# Mutants of a minibinder against N-acetyltransferase p20

The target was the uncharacterized N-acetyltransferase p20 from Bacillus licheniformis.

Target sequence: METLYTERLTLRKMELEDADVLCQYWSDPEVTKYMNITPFTDVSQARDMIQMINDLSLEGQANRFSIIVKETDEVIGTCGFNMIDQENGRAEIGYDLGRNHWGKGFASEAVQKLIDYGFTSLNLNRIEAKVEPENTPSIKLLNSLSFQKEGLLRDYEKAKGRLIDVYMFSLLKREYAG

Starting binder sequence: MSRIEEIVNRLIEVGPGFVERYAFILKIFTGNPGYDREASREKIERLIRFVERFLTPEEAEEPLRLLRALYEAV

Co-folded model of the target and the binder:
Amino acid sequence: METLYTERLTLRKMELEDADVLCQYWSDPEVTKYMNITPFTDVSQARDMIQMINDLSLEGQANRFSIIVKETDEVIGTCGFNMIDQENGRAEIGYDLGRNHWGKGFASEAVQKLIDYGFTSLNLNRIEAKVEPENTPSIKLLNSLSFQKEGLLRDYEKAKGRLIDVYMFSLLKREYAG
Amino acid sequence: MSRIEEIVNRLIEVGPGFVERYAFILKIFTGNPGYDREASREKIERLIRFVERFLTPEEAEEPLRLLRALYEAV
């Protein structure tokens, strides 16, 4: 899996050494609020997740990067493609940051790099995001990156014991300027 | 169709989201001649822990039954 670089960030393959800090973030209910997981309670859960995600990456079914601030070498969250459908040229993007790292433009910087990577290196045609209507920060981020809101998918998936609605957002390769 | 392949195909059919996608990894891995039995069991155990932690009991019932059967079959 290729390492990616932005002005402030390194995006690299998740490593088991990340588990302690990622477990800290994934145990925070505000971080997991719009993720389809409940807060973690044990670092072994983070180690299992890292290993399973890396197994998916090895087979081209997903990928996830740890997000590293270059200046401090600090792991601040993860981002990547939750699902890659290579045959149809599409992938679903996702990200999470530890709460202390919000509001600094890191998510936008990471997602912008992933879009470039998806269209240029992975040869995707379509990048999509599913966002709960209440997730205003993600909606704002997607709009700022020129994603198109395609519609509301009612009772689209089960999350934490209930059916949820999601907005489908997309960006197509032909719409991407680089 | 082998017993392993039957179980994994069923798991792919019934598994929600992440479970379905990881079950596909199990299918690829165990379909390779001479696959590593211990590594397969480790992957299966991780998915069992995921299912127990993150699915409701109702959602988990069939996936857990299949995963336990798969663990014994590999």

Every structure and binding outcome here came from a computed prediction, not a measurement.

## 1. E59→Q

E59→Q made the binder far less sticky toward the target in the prediction. Binder E59, on helix 4, had formed a salt bridge with target K158, which the neutral glutamine only grazed. The binder shifted: its R21 changed hydrogen-bond partners, and its F18 and Y22 lost contact with target L56 and M52, respectively. The charge pair may have helped hold the starting design in place. That design remained the running best.

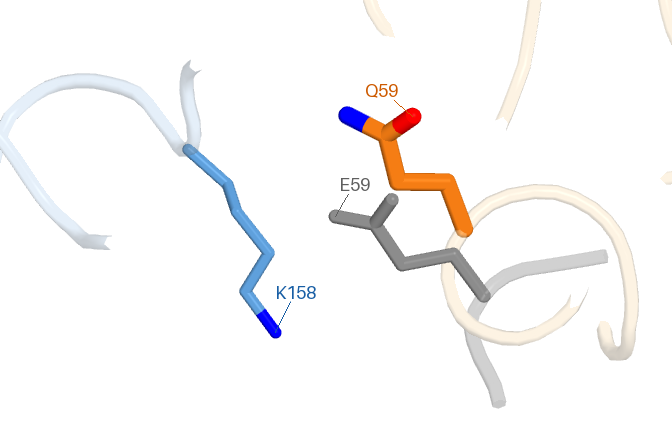
Binder E59→Q beside target K158, with the old side chain gray, the new one orange and the target blue. The close-ups each come from a single predicted structure, whose polar contacts are dashed; a bond that most other predictions lack is treated as absent in the text.

## 2. N32→R

The binder was changed by N32→R, and the predicted outcome was an improvement in binding. The asparagine, in a binder loop, had made no consistent contact with the target. Arginine formed a salt bridge with target E59, probably because it offered both greater reach and a complementary charge. This mutant became the running best.

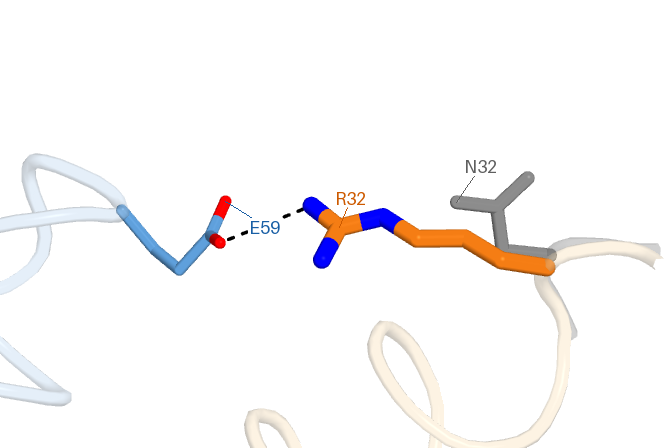
Binder N32→R beside target E59.

## 3. I28→K + R46→F

With I28→K + R46→F, the binder was predicted to bind less readily. On helix 2, lysine replaced the isoleucine's packing against target E59 with a salt bridge, while binder R32 lost its own bridge to that glutamate. On helix 3, phenylalanine still lay against target D48, Q51 and M52 but could not pair with the aspartate's charge. Either mutation could have been responsible, and neither was kept.

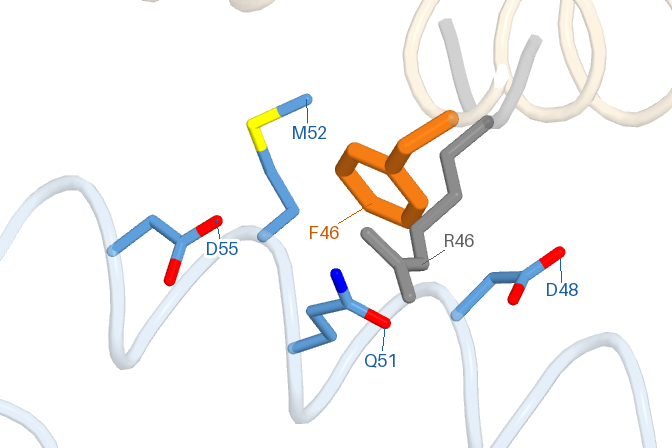
Binder R46→F with target D48, Q51, M52 and D55.

## 4. F24→R + I25→V

After F24→R + I25→V, predicted affinity improved slightly. Both positions lay on helix 2. The phenylalanine had rested against target Q61, which arginine hardly reached, while the smaller valine preserved the isoleucine's contacts with target D55, L56 and E59. Binder F18 gained contact with target M49, and binder I28 with target Q61. The helix may have seated a little better, though neither mutation could be credited alone. Both joined N32→R in the running best.

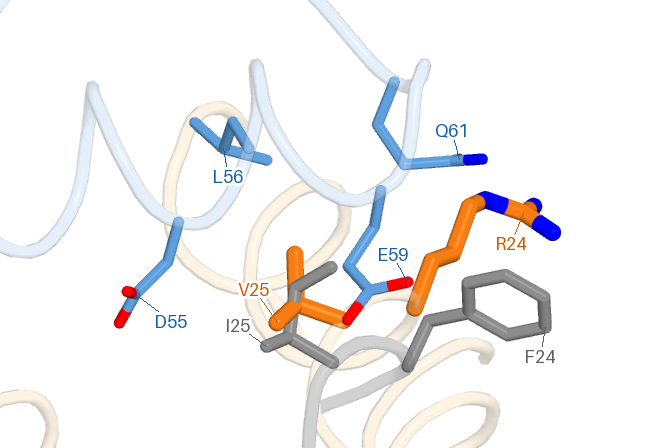
Binder F24→R + I25→V with target D55, L56, E59 and Q61.

## 5. R46→N

R46→N left the modelled binder far less sticky. The arginine had stretched across target D48, Q51 and M52 and formed a salt bridge with D48, whereas asparagine only brushed Q51 and D55. The binder moved, pulling its F18 off target M49 and L56 and its Y22 off target M52. A short, polar amide was apparently a poor substitute for the packing surface of arginine. The mutation was dropped.

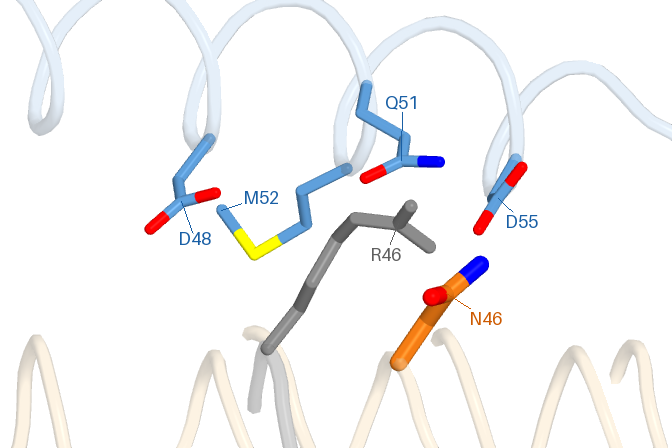
Binder R46→N with target D48, Q51, M52 and D55.

## 6. R53→A

The next mutation, R53→A, brought essentially no change in predicted binding. This helix 3 arginine had hydrogen-bonded to target T38 and the backbone of P39, and had leaned on Q45. Alanine retained only glancing contact with T38 and Q45. Those hydrogen bonds may have been worth little more than the bonds to water they replaced. The running best was unchanged.

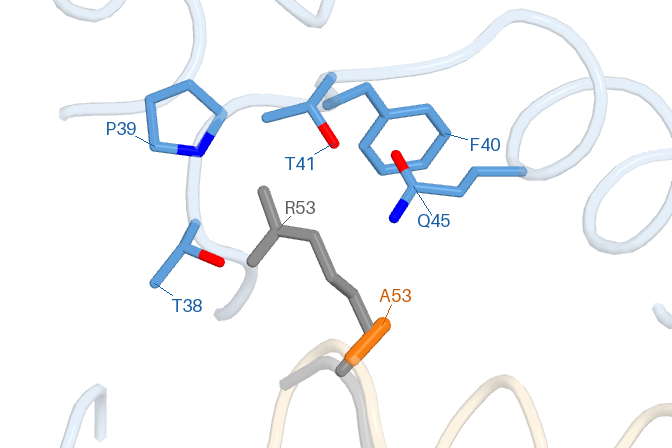
Binder R53→A with target T38, P39, F40, T41 and Q45.

## 7. R53→S

Carrying R53→S, the binder was expected to bind about as before. Serine gave up the arginine's hydrogen bonds to target T38 and P39 and bonded to target Q45 instead. Together with the alanine mutant, this suggested that binder position 53 needed neither length nor positive charge. The serine was not carried forward.

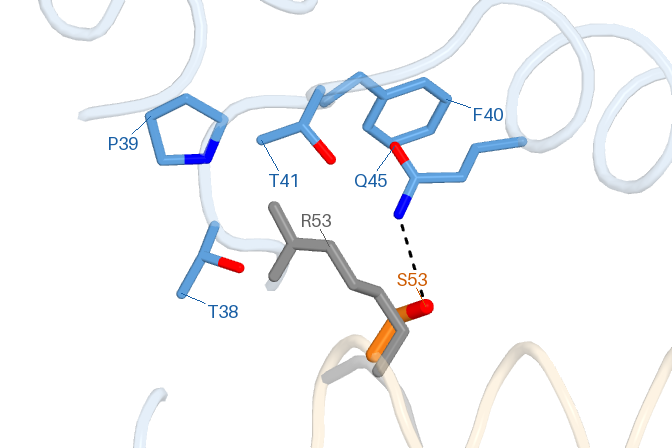
Binder R53→S with target T38, P39, F40, T41 and Q45.

## 8. R46→T + F54→S

With R46→T + F54→S, computed affinity was roughly maintained. Threonine lost the salt bridge but, unlike asparagine, stayed against target D48 and M52, perhaps helped by its methyl group. Further along helix 3, serine gave up the phenylalanine's packing with target I37, T38 and F40, leaving a faint touch on T38. New hydrogen bonds from binder R53 to target T38, T41 and Q45 may have offset these losses. Neither mutation was kept.

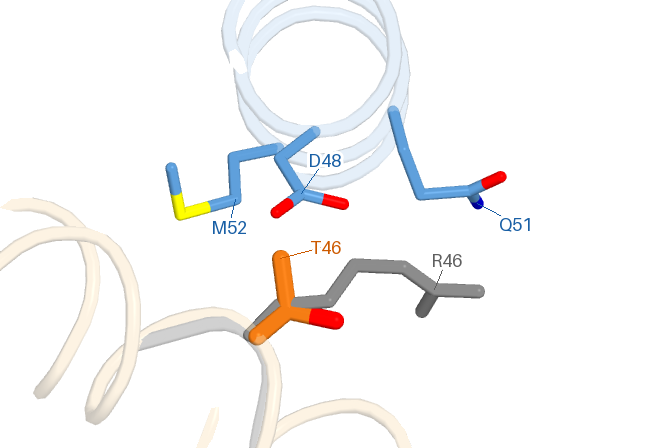
Binder R46→T with target D48, Q51 and M52.

## 9. Y22→L + R49→Y

Y22→L + R49→Y rendered the binder far less sticky in the model. Binder Y22, on helix 2, had lain against target M52 and D55 and hydrogen-bonded to D55, while binder R49, on helix 3, had formed a salt bridge with target D48. Leucine lacked the ring and hydroxyl, and tyrosine lacked the charge. The mutant could not be placed reliably on the target, so its contacts gave no way to divide the blame. It was set aside.

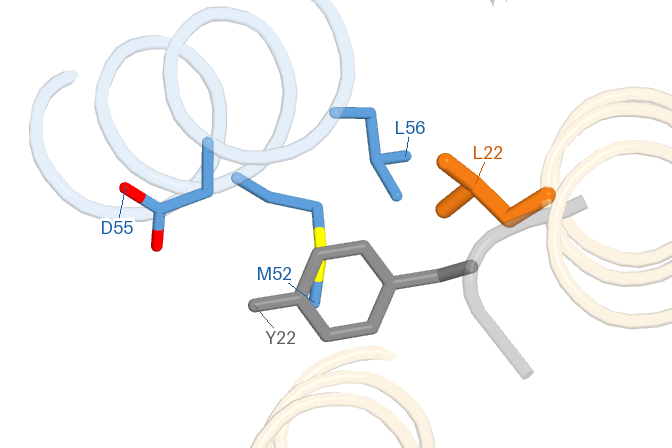
Binder Y22→L with target M52, D55 and L56.

## 10. R24→H + R53→S

The binder received R24→H + R53→S, with no appreciable change in predicted binding. Histidine, like the arginine before it, only skimmed target Q61. Serine again traded the bonds to target T38 and P39 for a hydrogen bond to Q45. Both binder positions appeared tolerant, and the running best stood.

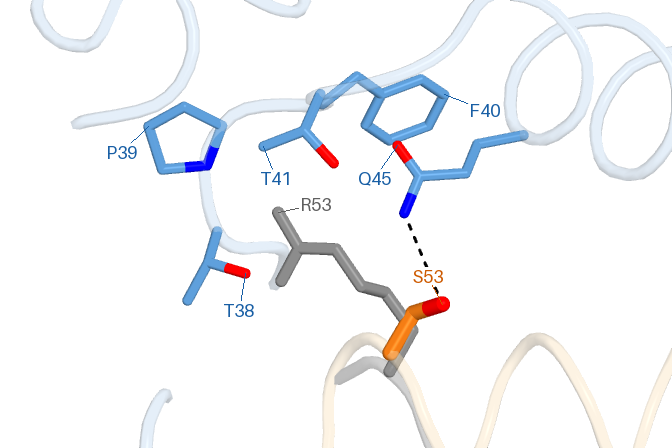
Binder R53→S near target T38, P39, F40, T41 and Q45.

## 11. R49→S

With R49→S, the modelled binder bound less readily. The salt bridge to target D48 disappeared, and the short serine scarcely reached the aspartate. Binder F18, I28 and F54 also lost some packing, although binder R21 gained hydrogen bonds to target Q61 and I84. This suggested that a long, positive side chain mattered at position 49, and that its loss may also have hurt mutant 9. The running best kept R49.

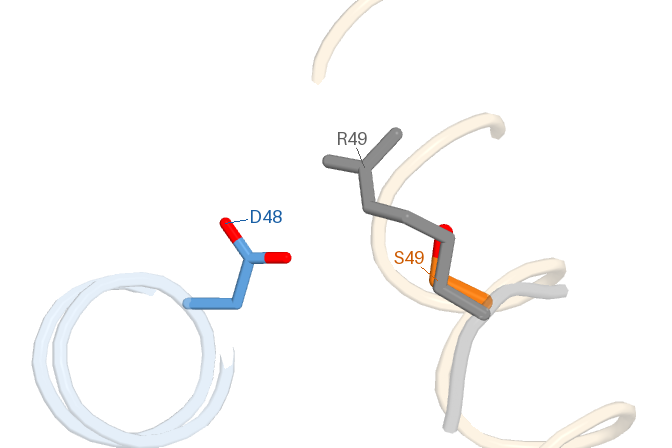
Binder R49→S beside target D48.

## 12. F29→V + R53→A

After F29→V + R53→A, predicted affinity improved. At position 29 on helix 2, phenylalanine and valine alike made only marginal contact with target E59. Alanine again gave up the hydrogen bonds to target T38 and P39. Because R53→A alone had been neutral in the same background, the gain probably depended on F29→V, by itself or together with the alanine. The contacts did not explain it. Both mutations entered the running best.

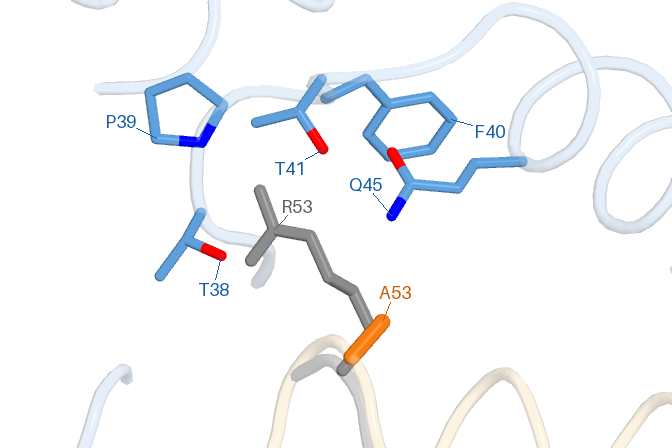
Binder R53→A near target T38, P39, F40, T41 and Q45.

## 13. R46→T + F54→L

R46→T + F54→L left the binder about as sticky as before in the prediction. Threonine again held contact with target D48 and M52 without a salt bridge. Leucine kept the phenylalanine's contact with target F40 but not I37, and its backbone hydrogen-bonded to target T38. Binder L47 also settled against target M52. As in mutant 8, new contacts may have balanced those lost. The pair was not retained.

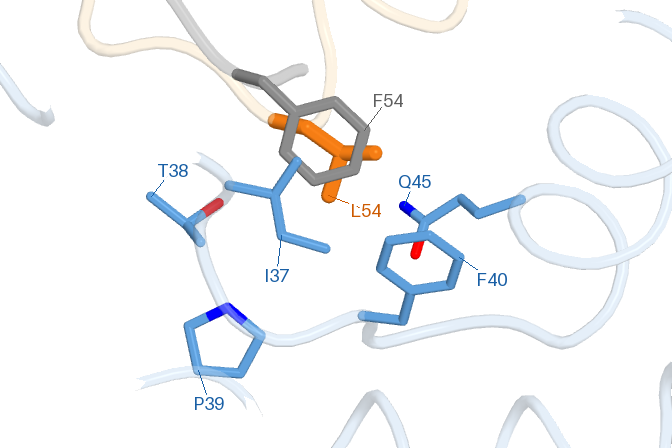
Binder F54→L with target I37, T38, P39, F40 and Q45.

## 14. K43→H

The mutation K43→H brought a decline in predicted binding. Both lysine and histidine at this helix 3 position only grazed target D55, so the direct contacts explained little. Nearby, binder R46 switched its salt bridge from target D48 to D55, binder V25 lost contact with D55, and binder R21 lost its hydrogen bond to target N82. The lysine's charge may have helped organize this acidic region in a way that a mostly neutral histidine could not. K43 stayed.

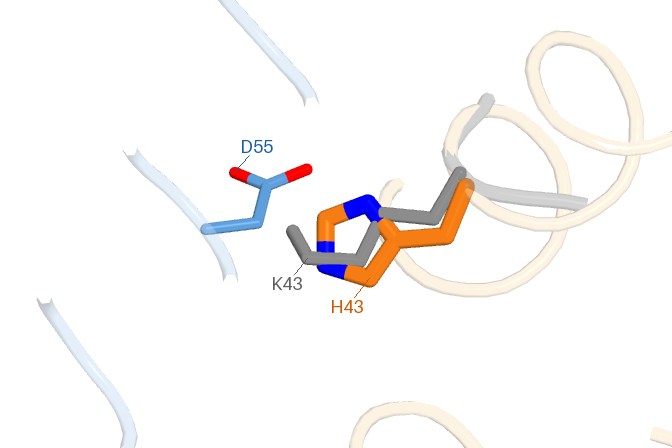
Binder K43→H beside target D55.

## 15. R32→H + E59→N

Bearing R32→H + E59→N, the binder was predicted to bind slightly less readily. Histidine lost the loop's salt bridge to target E59 and found no lasting contact. The binder's own E59 had only brushed target K158 and G161 in this background, and its replacement hydrogen-bonded to K158. Losing the loop's bridge was a plausible cause, given mutant 2, but the effects were not separated. Neither mutation was kept.

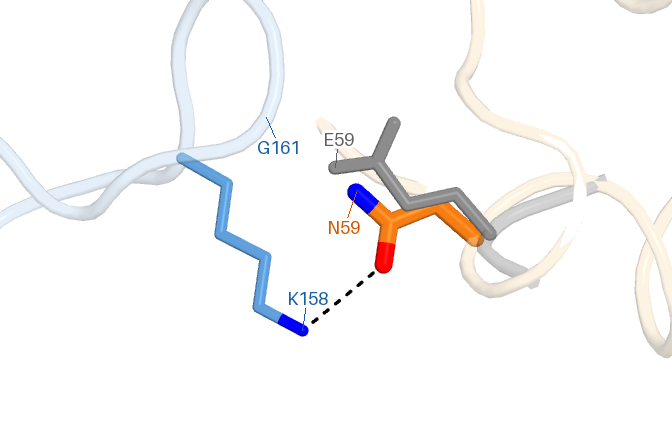
Binder E59→N with target K158 and G161.

## 16. Y22→H + V25→T

With Y22→H + V25→T, computed affinity worsened. Histidine stayed against target M52 and L56 but exchanged the tyrosine's hydrogen bond to D55 for a bond to the M52 backbone. Threonine kept the valine's contacts with target L56 and E59, lost D55 and gained Q61. Losing contact with D55, or placing more polar groups beside L56, could have explained the decline. Both mutations were dropped.

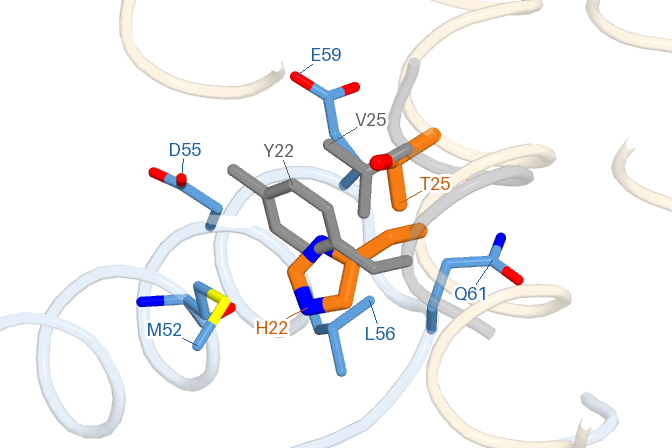
Binder Y22→H + V25→T with target M52, D55, L56, E59 and Q61.

## The final design and what the target favored

Mutant 12 was the best overall. It carried F24→R + I25→V + F29→V + N32→R + R53→A, had a confidently modelled interface, and was predicted to bind far better than the start.

Final binder sequence: MSRIEEIVNRLIEVGPGFVERYARVLKIVTGRPGYDREASREKIERLIRFVEAFLTPEEAEEPLRLLRALYEAV

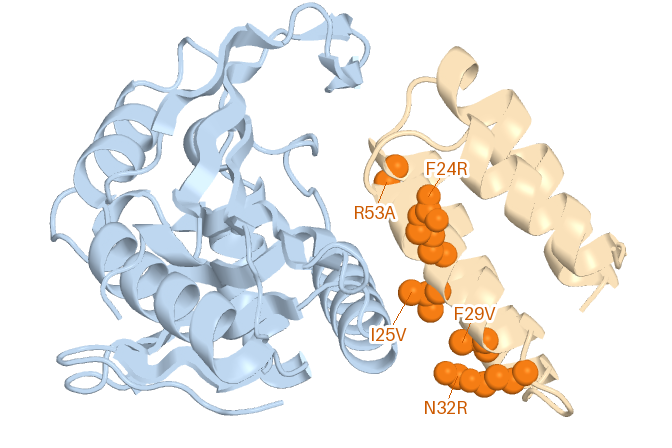
The final complex, with the target pale blue, the binder pale orange and the side chains that differ from the start as orange spheres.

The predictions favored a hydrophobic center bordered by positive charge. Binder F18, Y22 and F50 together covered target M49, M52 and L56, with the tyrosine also hydrogen-bonding to D55. The binder's aliphatic V25 and I28 extended this surface toward target E59 and Q61, and its R21 bonded to the backbone of target N82. F18, R21 and F50 were never mutated, so their roles were inferred from contacts alone.

Around that center, the predictions favored arginine at binder position 32 for target E59, arginine at 49 for target D48, and lysine over histidine at 43, near target D55. Binder position 46 seemed to need contact with target D48 and M52 more than a salt bridge, since threonine was tolerated alongside mutations at 54. Positions 24, 53 and 54 were more forgiving, and valine was preferred to phenylalanine at 29 when alanine occupied 53.

The changes to avoid, on these predictions, were short polar residues such as asparagine at binder position 46 or serine at 49, and probably replacements of Y22, although those came only in double mutants. Even the peripheral binder E59 called for care, since glutamine there shifted the starting design and loosened its hold on the target's hydrophobic patch.